# Nanobody mutations against a rosid glutathione transferase

Target glutathione transferase: MPMPNENPTSNTVVFTCFENCPQESRAIARYYATKYADRGANLLGTTLEERAIVDQWLEVEAHNFNELVYNLVLQLVIFPRMGQPGDLKLVHNCEQKLEKVFDIYEKRLSKTKYLAGDYFTLADLSHLPAIRYLVNDAGLGHLVTDREKVNAWWEDISSRPAWKKLMKLAGY

Starting nanobody, numbered sequentially along the chain: QVQLVESGGGLVQPGGRLRLSCAASGFTGDPIIVQWYRQSPGTERELVAAIYAANGGTDYGDSVKGRFTISRDNAKTTVYLEMNSLKPEDTATYYCSAIYSNRRYWGRGTQVTVSS

The predicted pose of the binder on its target:
């Protein structure tokens, strides 16, 4: 599990940008996962096997998905707003890799309704902040909408009342 | 409908010059970024140059830095790639691309051939 409370001392500009976005969103998402772990909805998995699958997809999100999206947001949105051009090679590489990640998601979501199985878990929830930035800020929403199952999944998870309430609390 | 149309490609001798144009139509606002890519047969597409709408900033691939210049006209409807000191290695199909309205658009490409 990523530890959102670390404040690295190197590359202050990069970490300052990410400190406000991904760490706060994950902490808030974990809060709601715990608070609304009600009647038959277990966001973390129940059996050892279910938890392992949820944890697997959380690792995919943290190491393969999240990093790609935040690099794109940094290069396409944040650095230009600060008066710096982005890194062309990094944008190209991240976009290519993200297309492959979404192809994997499309294949997975063709077999299950959600990433870790048949019901919504933290594995799905953890993607909400990054995809929101991808769609709303980076201008690359087509990566989602061009994939039938990924798009249906995104519309399902982003329409949930808990996420909408969190967005209102965060000022969105 | 949003379209990107490249022009200005052709055959040129090493050391020569070309100016590529990317005419945008159907854009009702600024794209986030407009880019030139190139691709030779059997290779992956390579980023060549970019111009950002937010501040007009530019960036270039290492192989073309100092030789190519990307720019936009005042009406922001055409993006140019000025190519100087052309080398045989610059031979490729050149594509215009833009991120606009939550989608990346591509032109159909224009061929640049650098050969004696």
């Amino acid at each position: 599990m990523p530890m959102p409370n670390e404040n690295p001392t190197s590359n202050t500009v990069v970490f300052t940008c990410f400190e406000n976005c991904p760490q706060e969103s994950r902490a808030i998402a974990r809060y709601y996962a715990t608070k609304y772990a009600d009647r038959g909805a277990n966001l973390l998995g129940t059996t050892l096997e279910e938890r392992a699958i949820v944890d697997q997809w959380l690792e995919v999100e943290a190491h393969n998905f999240n990093e790609l999206v935040y690099n794109l947001v940094l290069q396409l949105v944040i650095f230009p707003r600060m008066g710096q051009p982005g890194d062309l090679k990094l944008v190209h590489n991240c976009e290519q890799k993200l297309e492959k990640v979404f192809d994997i998601y499309e294949k997975r979501l063709s077999k299950t309704k959600y990433l870790a199985g048949d019901y919504f878990t933290l594995a799905d929830l953890s993607h909400l902040p990054a995809i929101r930035y991808l769609v709303n800020d980076a201008g690359l929403g087509h990566l989602v909408t061009d994939r039938e199952k990924v798009n249906a999944w995104w519309e399902d998870i982003s329409s949930r009342p808990a996420w909408k309430k969190l967005m209102k609390l965060a000022g969105y | 409908q949003v379209q990107l149309v490249e022009s200005g490609g052709g055959l040129v001798q090493p050391g020569g010059r070309l100016r590529l144009s990317c005419a945008a139509s159907g854009f009702t606002g600024d794209p986030i970024i407009v880019q030139w890519y190139r691709q030779s047969p059997g290779t992956e597409r390579e980023l060549v140059a970019a111009i950002y709408a937010a501040n007009g900033g530019t960036d270039y691939g290492d192989s073309v830095k100092g030789r190519f210049t990307i720019s936009r006209d005042n009406a922001k409807t055409t993006v140019y790639l000025e190519m100087n000191s052309l080398k045989p290695e610059d031979t490729a199909t050149y594509y215009c691309s833009a991120i606009y309205s939550n989608r990346r658009y591509w032109g159909r490409g224009t061929q640049v051939t650098v050969s004696s």

All structures and binding outcomes here are computational predictions, and none has been measured.

## Trial 1: arginine 103 to serine, arginine 104 to methionine

These CDR3 mutations are expected to reduce affinity sharply from the starting design, which serves as the reference. Originally, Arg103 forms a salt bridge with target Asp146, and Arg104 with target Glu95. The variant has no reliable pose, plausibly because neither neutral replacement can pair with these acids.

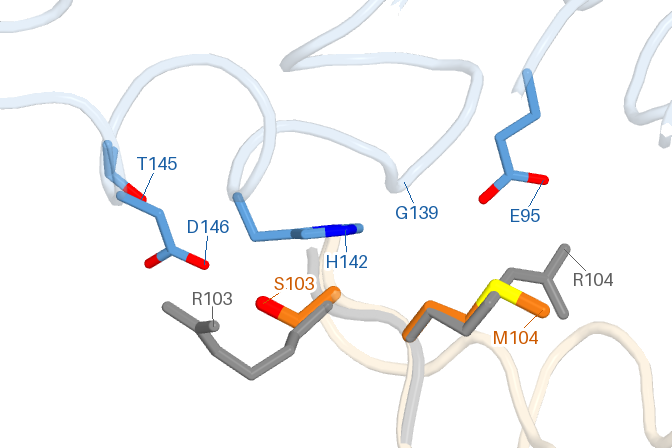
Arginine 103 to serine and arginine 104 to methionine, overlaid on the reference pose near target Glu95, His142 and Asp146, with old side chains gray, new ones orange and target residues blue. In every panel, a dashed line is a polar contact in that particular model; a bond that most other predictions lack is treated as absent in the text.

## Trial 2: aspartate 59 to glutamate, isoleucine 99 to valine

This variant underperforms in silico. In the reference, CDR2 Asp59 lies against target Leu88, and CDR3 Ile99 against target Leu76, Gly139 and Leu140. Valine may fill that nonpolar patch less well, but the pose is uncertain and either mutation could be responsible.

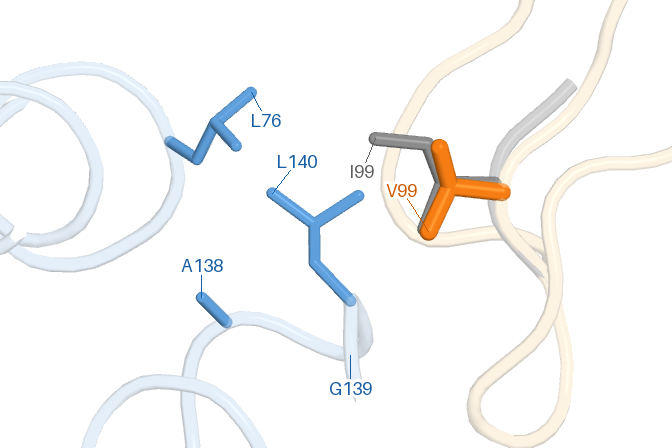
Isoleucine 99 to valine, near target Leu76, Gly139 and Leu140.

## Trial 3: tyrosine 52 to arginine, threonine 58 to isoleucine

This CDR2 pair is predicted to bind much more tightly and becomes the reference. Tyr52 lay against target Pro80, Pro85 and Gly86, hydrogen-bonding to the last one's backbone. Arg52 instead contacts target Leu76, Pro80 and Leu88, which may suit its long aliphatic stem. Position 58 only grazes the target in either form.

Elsewhere, framework Tyr37 gains a hydrogen bond to target His92, while binder Asn55 loses one to target Pro80. The gain may reflect this wider rearrangement.

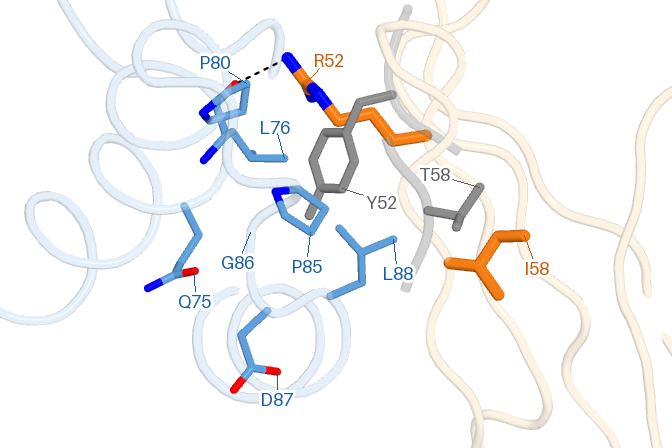
Tyrosine 52 to arginine and threonine 58 to isoleucine, near target Leu76, Pro80, Pro85 and Leu88.

## Trial 4: asparagine 55 to serine, asparagine 102 to serine

Much weaker binding is predicted, and the pair is discarded. CDR2 Asn55 hardly meets the target, but CDR3 Asn102 hydrogen-bonds to the backbone of target Val135, Leu140 and Gly141. Serine is probably too short to reproduce this network, although no dependable pose shows its contacts.

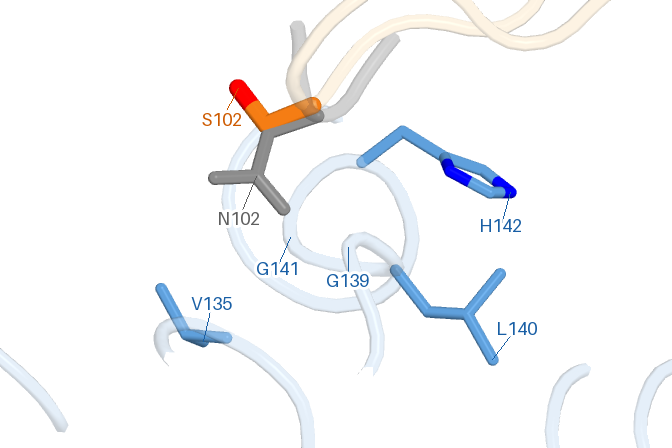
Asparagine 102 to serine, overlaid on the reference pose near target Val135, Leu140 and Gly141.

## Trial 5: isoleucine 33 to leucine, asparagine 102 to alanine

The variant underperforms heavily in silico. CDR1 Ile33 rests on target Leu88 in the reference, and leucine keeps its nonpolar character. Alanine forfeits all side-chain hydrogen bonding at 102, making it the likelier cause, but the variant cannot be placed with confidence.

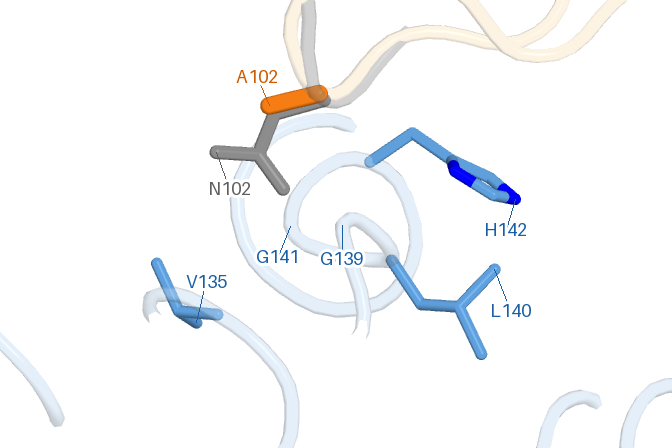
Asparagine 102 to alanine, overlaid on the reference pose near target Val135, Leu140 and Gly141.

## Trial 6: isoleucine 51 to tyrosine, arginine 104 to lysine

These mutations are expected to enhance affinity and are carried forward. Like arginine, Lys104 forms a salt bridge with target Glu95 and lies against target His142. CDR2 position 51 only brushes target Leu88 before and after. The contacts do not explain the improvement.

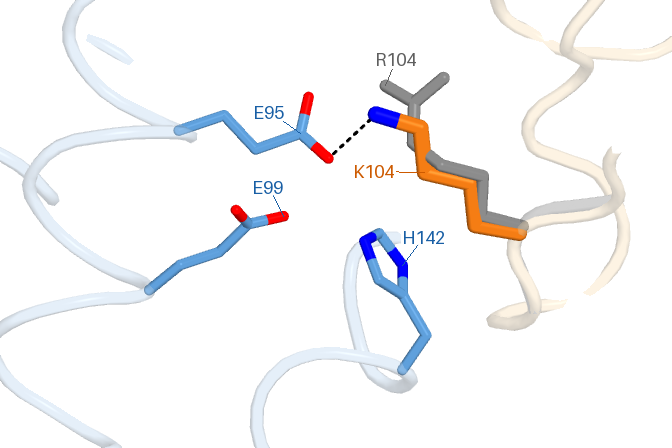
Arginine 104 to lysine, near target Glu95 and His142.

## Trial 7: aspartate 59 to tyrosine, asparagine 102 to isoleucine

A large drop in affinity is predicted, so the reference stands. Asp59 sits near the like-charged target Asp87 but hydrogen-bonds to the backbone of target Leu88. Tyrosine may be too bulky to keep that bond, and isoleucine lacks the amide of Asn102. No credible pose emerges.

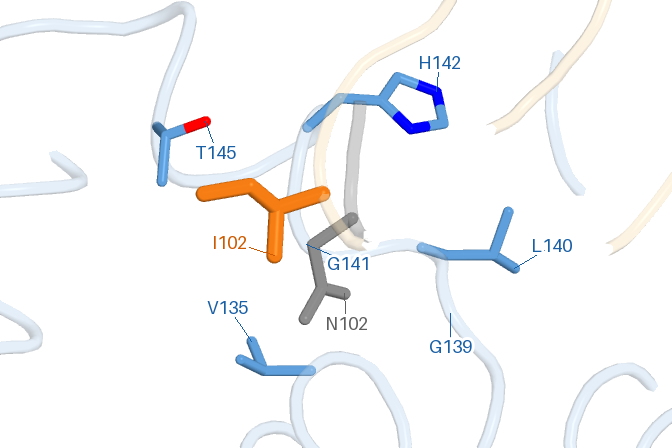
Asparagine 102 to isoleucine, near target Val135, Leu140 and Gly141.

## Trial 8: isoleucine 32 to leucine, glycine 57 to lysine

This variant outperforms the reference in silico and replaces it. In CDR2, Gly57 scarcely reached the target, whereas Lys57 lies along target Pro85 and Leu88 and hydrogen-bonds to the backbone of target Gly86. CDR1 Leu32 keeps isoleucine's contact with target Gly139.

Lysine's reach plausibly outweighs the lost contacts of binder Ile33 with target Leu76 and binder Asp59 with target Lys89, though neither mutation is tested alone.

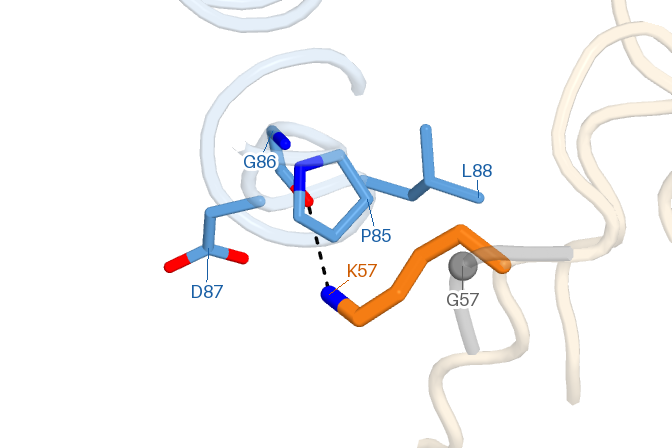
Glycine 57 to lysine, near target Pro85, Gly86 and Leu88.

## Trial 9: arginine 52 to tyrosine, lysine 104 to arginine

Restoring these starting residues is expected to reduce affinity greatly. By now Arg52 hydrogen-bonds to the backbone of target Leu76 and contacts target Leu88, an arrangement a rigid ring may not match. Arg104 could still pair with target Glu95, so suspicion falls mainly on position 52, though the pose is unresolved.

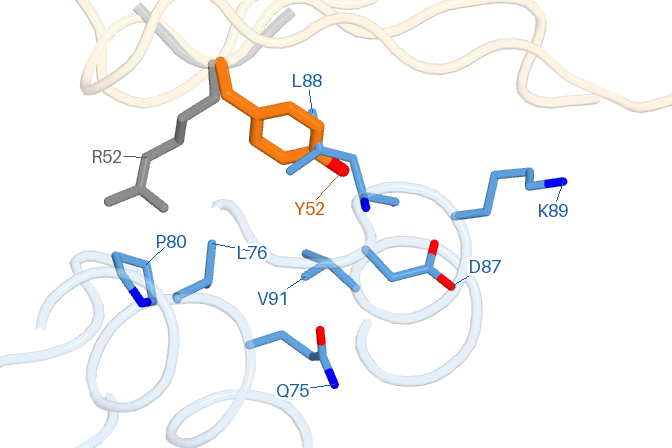
Arginine 52 to tyrosine, overlaid on the reference pose near target Leu76, Pro80 and Leu88.

## Trial 10: tyrosine 51 to isoleucine, aspartate 59 to proline

The pair is predicted to bind far more weakly. Position 51 remains peripheral, while Pro59 loses aspartate's hydrogen bond to target Leu88 and only skims the surface. The salt bridge from framework Glu44 to target Lys100 and the hydrogen bond from binder Asn55 to target Pro85 also disappear, suggesting a broader disturbance.

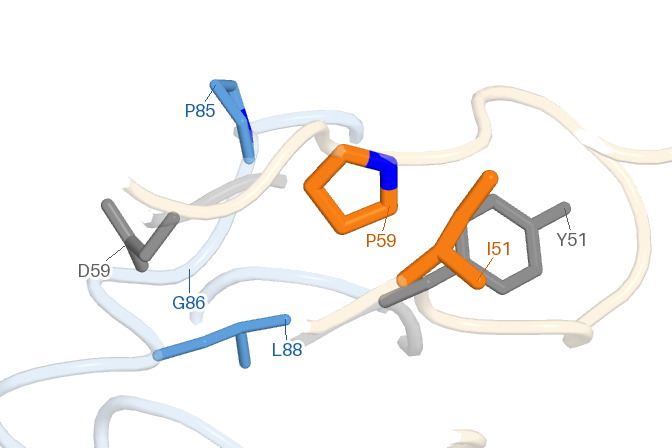
Aspartate 59 to proline and tyrosine 51 to isoleucine near target Pro85 and Leu88, with the old binder overlaid on the new pose.

## Trial 11: arginine 52 to valine, aspartate 59 to tryptophan

In silico, this variant underperforms by a wide margin and finds no reliable pose. Arg52 and Asp59 both hydrogen-bond to target backbone in the reference. Valine's side chain cannot do so, and tryptophan may crowd target Leu88.

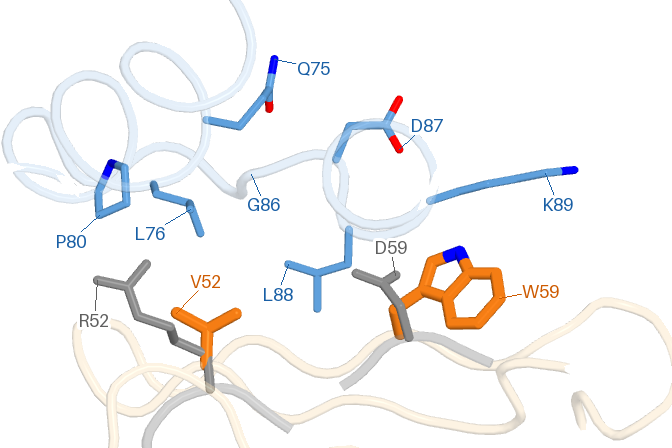
Arginine 52 to valine and aspartate 59 to tryptophan, near target Leu76, Asp87 and Leu88.

## Trial 12: isoleucine 33 to alanine, isoleucine 99 to histidine

Predicted affinity falls steeply. Binder Ile33 now makes only glancing contacts, while Ile99 sits against target Leu140 and His142. A polar ring may fit there poorly, and alanine removes nonpolar bulk, but the new contacts cannot be established.

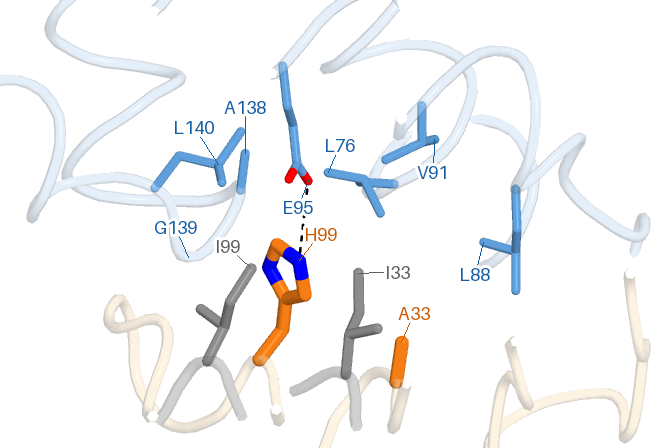
Isoleucine 33 to alanine and isoleucine 99 to histidine, near target Leu76, Val91 and Leu140.

## Trial 13: asparagine 55 to glycine, arginine 103 to lysine

Affinity is expected to stay about the same, and the reference is kept. Gly55 gives up asparagine's packing and hydrogen bond with target Pro85, suggesting that both are dispensable. Lys103 keeps the positive charge and, like Arg103 at this stage, merely brushes target His142.

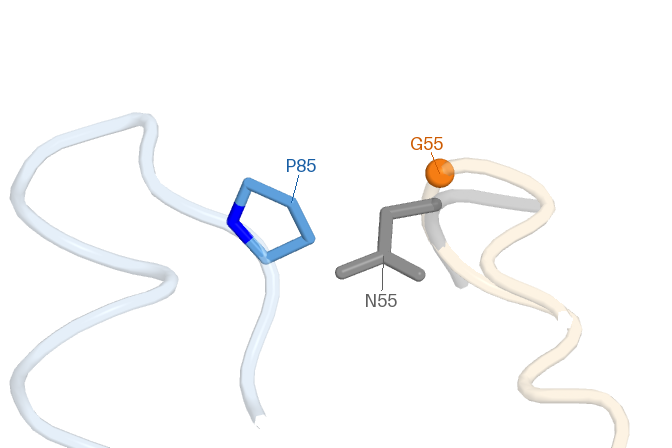
Asparagine 55 to glycine, near target Pro85.

## Trial 14: lysine 57 to tyrosine, lysine 104 to arginine

This variant is predicted to bind more weakly. Tyr57 contacts target Gln84 and Pro85 and hydrogen-bonds to the backbone of target Gly83, abandoning lysine's hold on target Gly86 and Leu88. Binder Asn55 also leaves target Pro85. Arg104 retains lysine's contacts, so the CDR2 shift may explain the loss, although a preference for Lys104 would also fit.

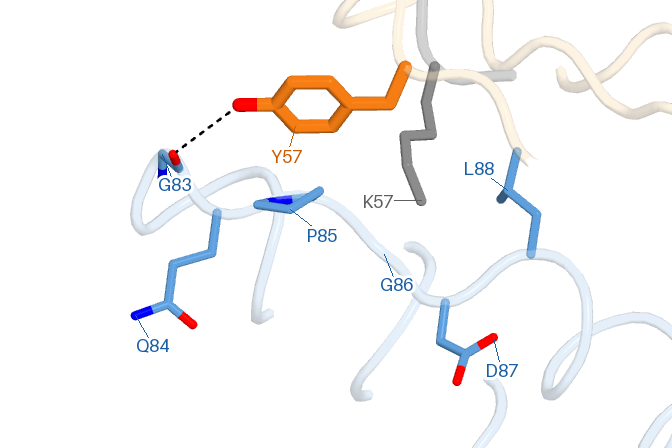
Lysine 57 to tyrosine, near target Gly83, Gln84, Pro85 and Gly86.

## Trial 15: arginine 52 to isoleucine, lysine 57 to methionine

These mutations are expected to reduce affinity severely and leave the pose uncertain. Both remove a positive side chain that hydrogen-bonds to target backbone, at Leu76 and Gly86 respectively. Nonpolar packing alone seems insufficient here.

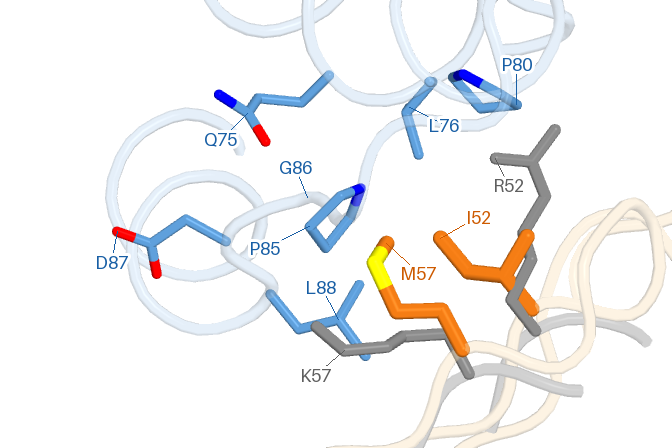
Arginine 52 to isoleucine and lysine 57 to methionine, near target Leu76, Gly86 and Leu88.

## Trial 16: leucine 32 to phenylalanine, tyrosine 51 to phenylalanine

The variant performs comparably in silico and is not adopted. Phe32 trades leucine's contact with target Gly139 for target Leu76 and Ala138, apparently an even exchange. Phe51 stays peripheral, suggesting that the tyrosine hydroxyl matters little.

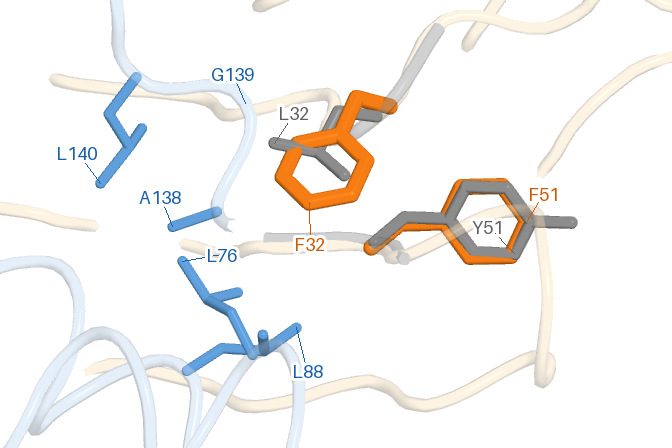
Leucine 32 to phenylalanine and tyrosine 51 to phenylalanine, near target Leu76, Leu88, Ala138 and Gly139.

## Final design

The best design, from trial 8, carries Leu32, Tyr51, Arg52, Lys57, Ile58 and Lys104. It is predicted to bind much more tightly than the start, with a confidently modelled interface.

Final sequence: QVQLVESGGGLVQPGGRLRLSCAASGFTGDPLIVQWYRQSPGTERELVAAYRAANGKIDYGDSVKGRFTISRDNAKTTVYLEMNSLKPEDTATYYCSAIYSNRKYWGRGTQVTVSS

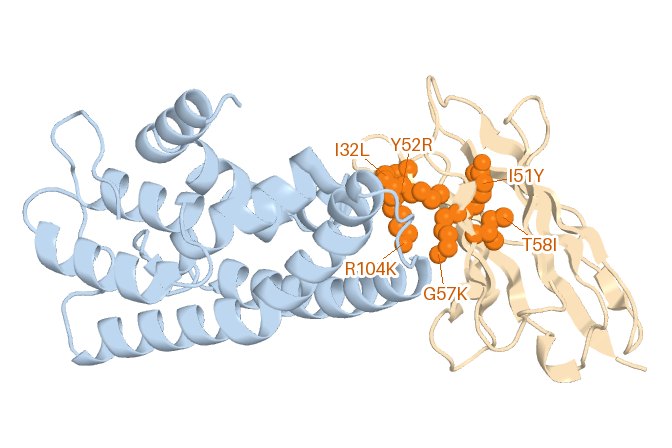
The final complex, with the target pale blue, the binder pale orange and side chains that differ from the start as orange spheres.

## What the predictions favor

Because mutations come in pairs, each preference is an inference. In CDR2, the predictions favor side chains that both pack around target Leu88 and hydrogen-bond to exposed backbone: long, basic Arg52 and Lys57, and compact Asp59 despite nearby target Asp87.

In CDR3, they favor the Asn102 amide against the backbone of target Val135, Leu140 and Gly141, nonpolar Ile99 beside target Leu140, and a positive residue at 104, perhaps best lysine, facing target Glu95. Framework Tyr37, Glu44 and Asp62 add polar contacts with target His92, Lys100 and Lys89, respectively.

Binder positions 32, 51 and 55 appear more tolerant. The predictions argue against replacing Asn102, Asp59 or Ile99, putting nonpolar or aromatic residues at 52 and 57, and neutralizing 103 and 104 together.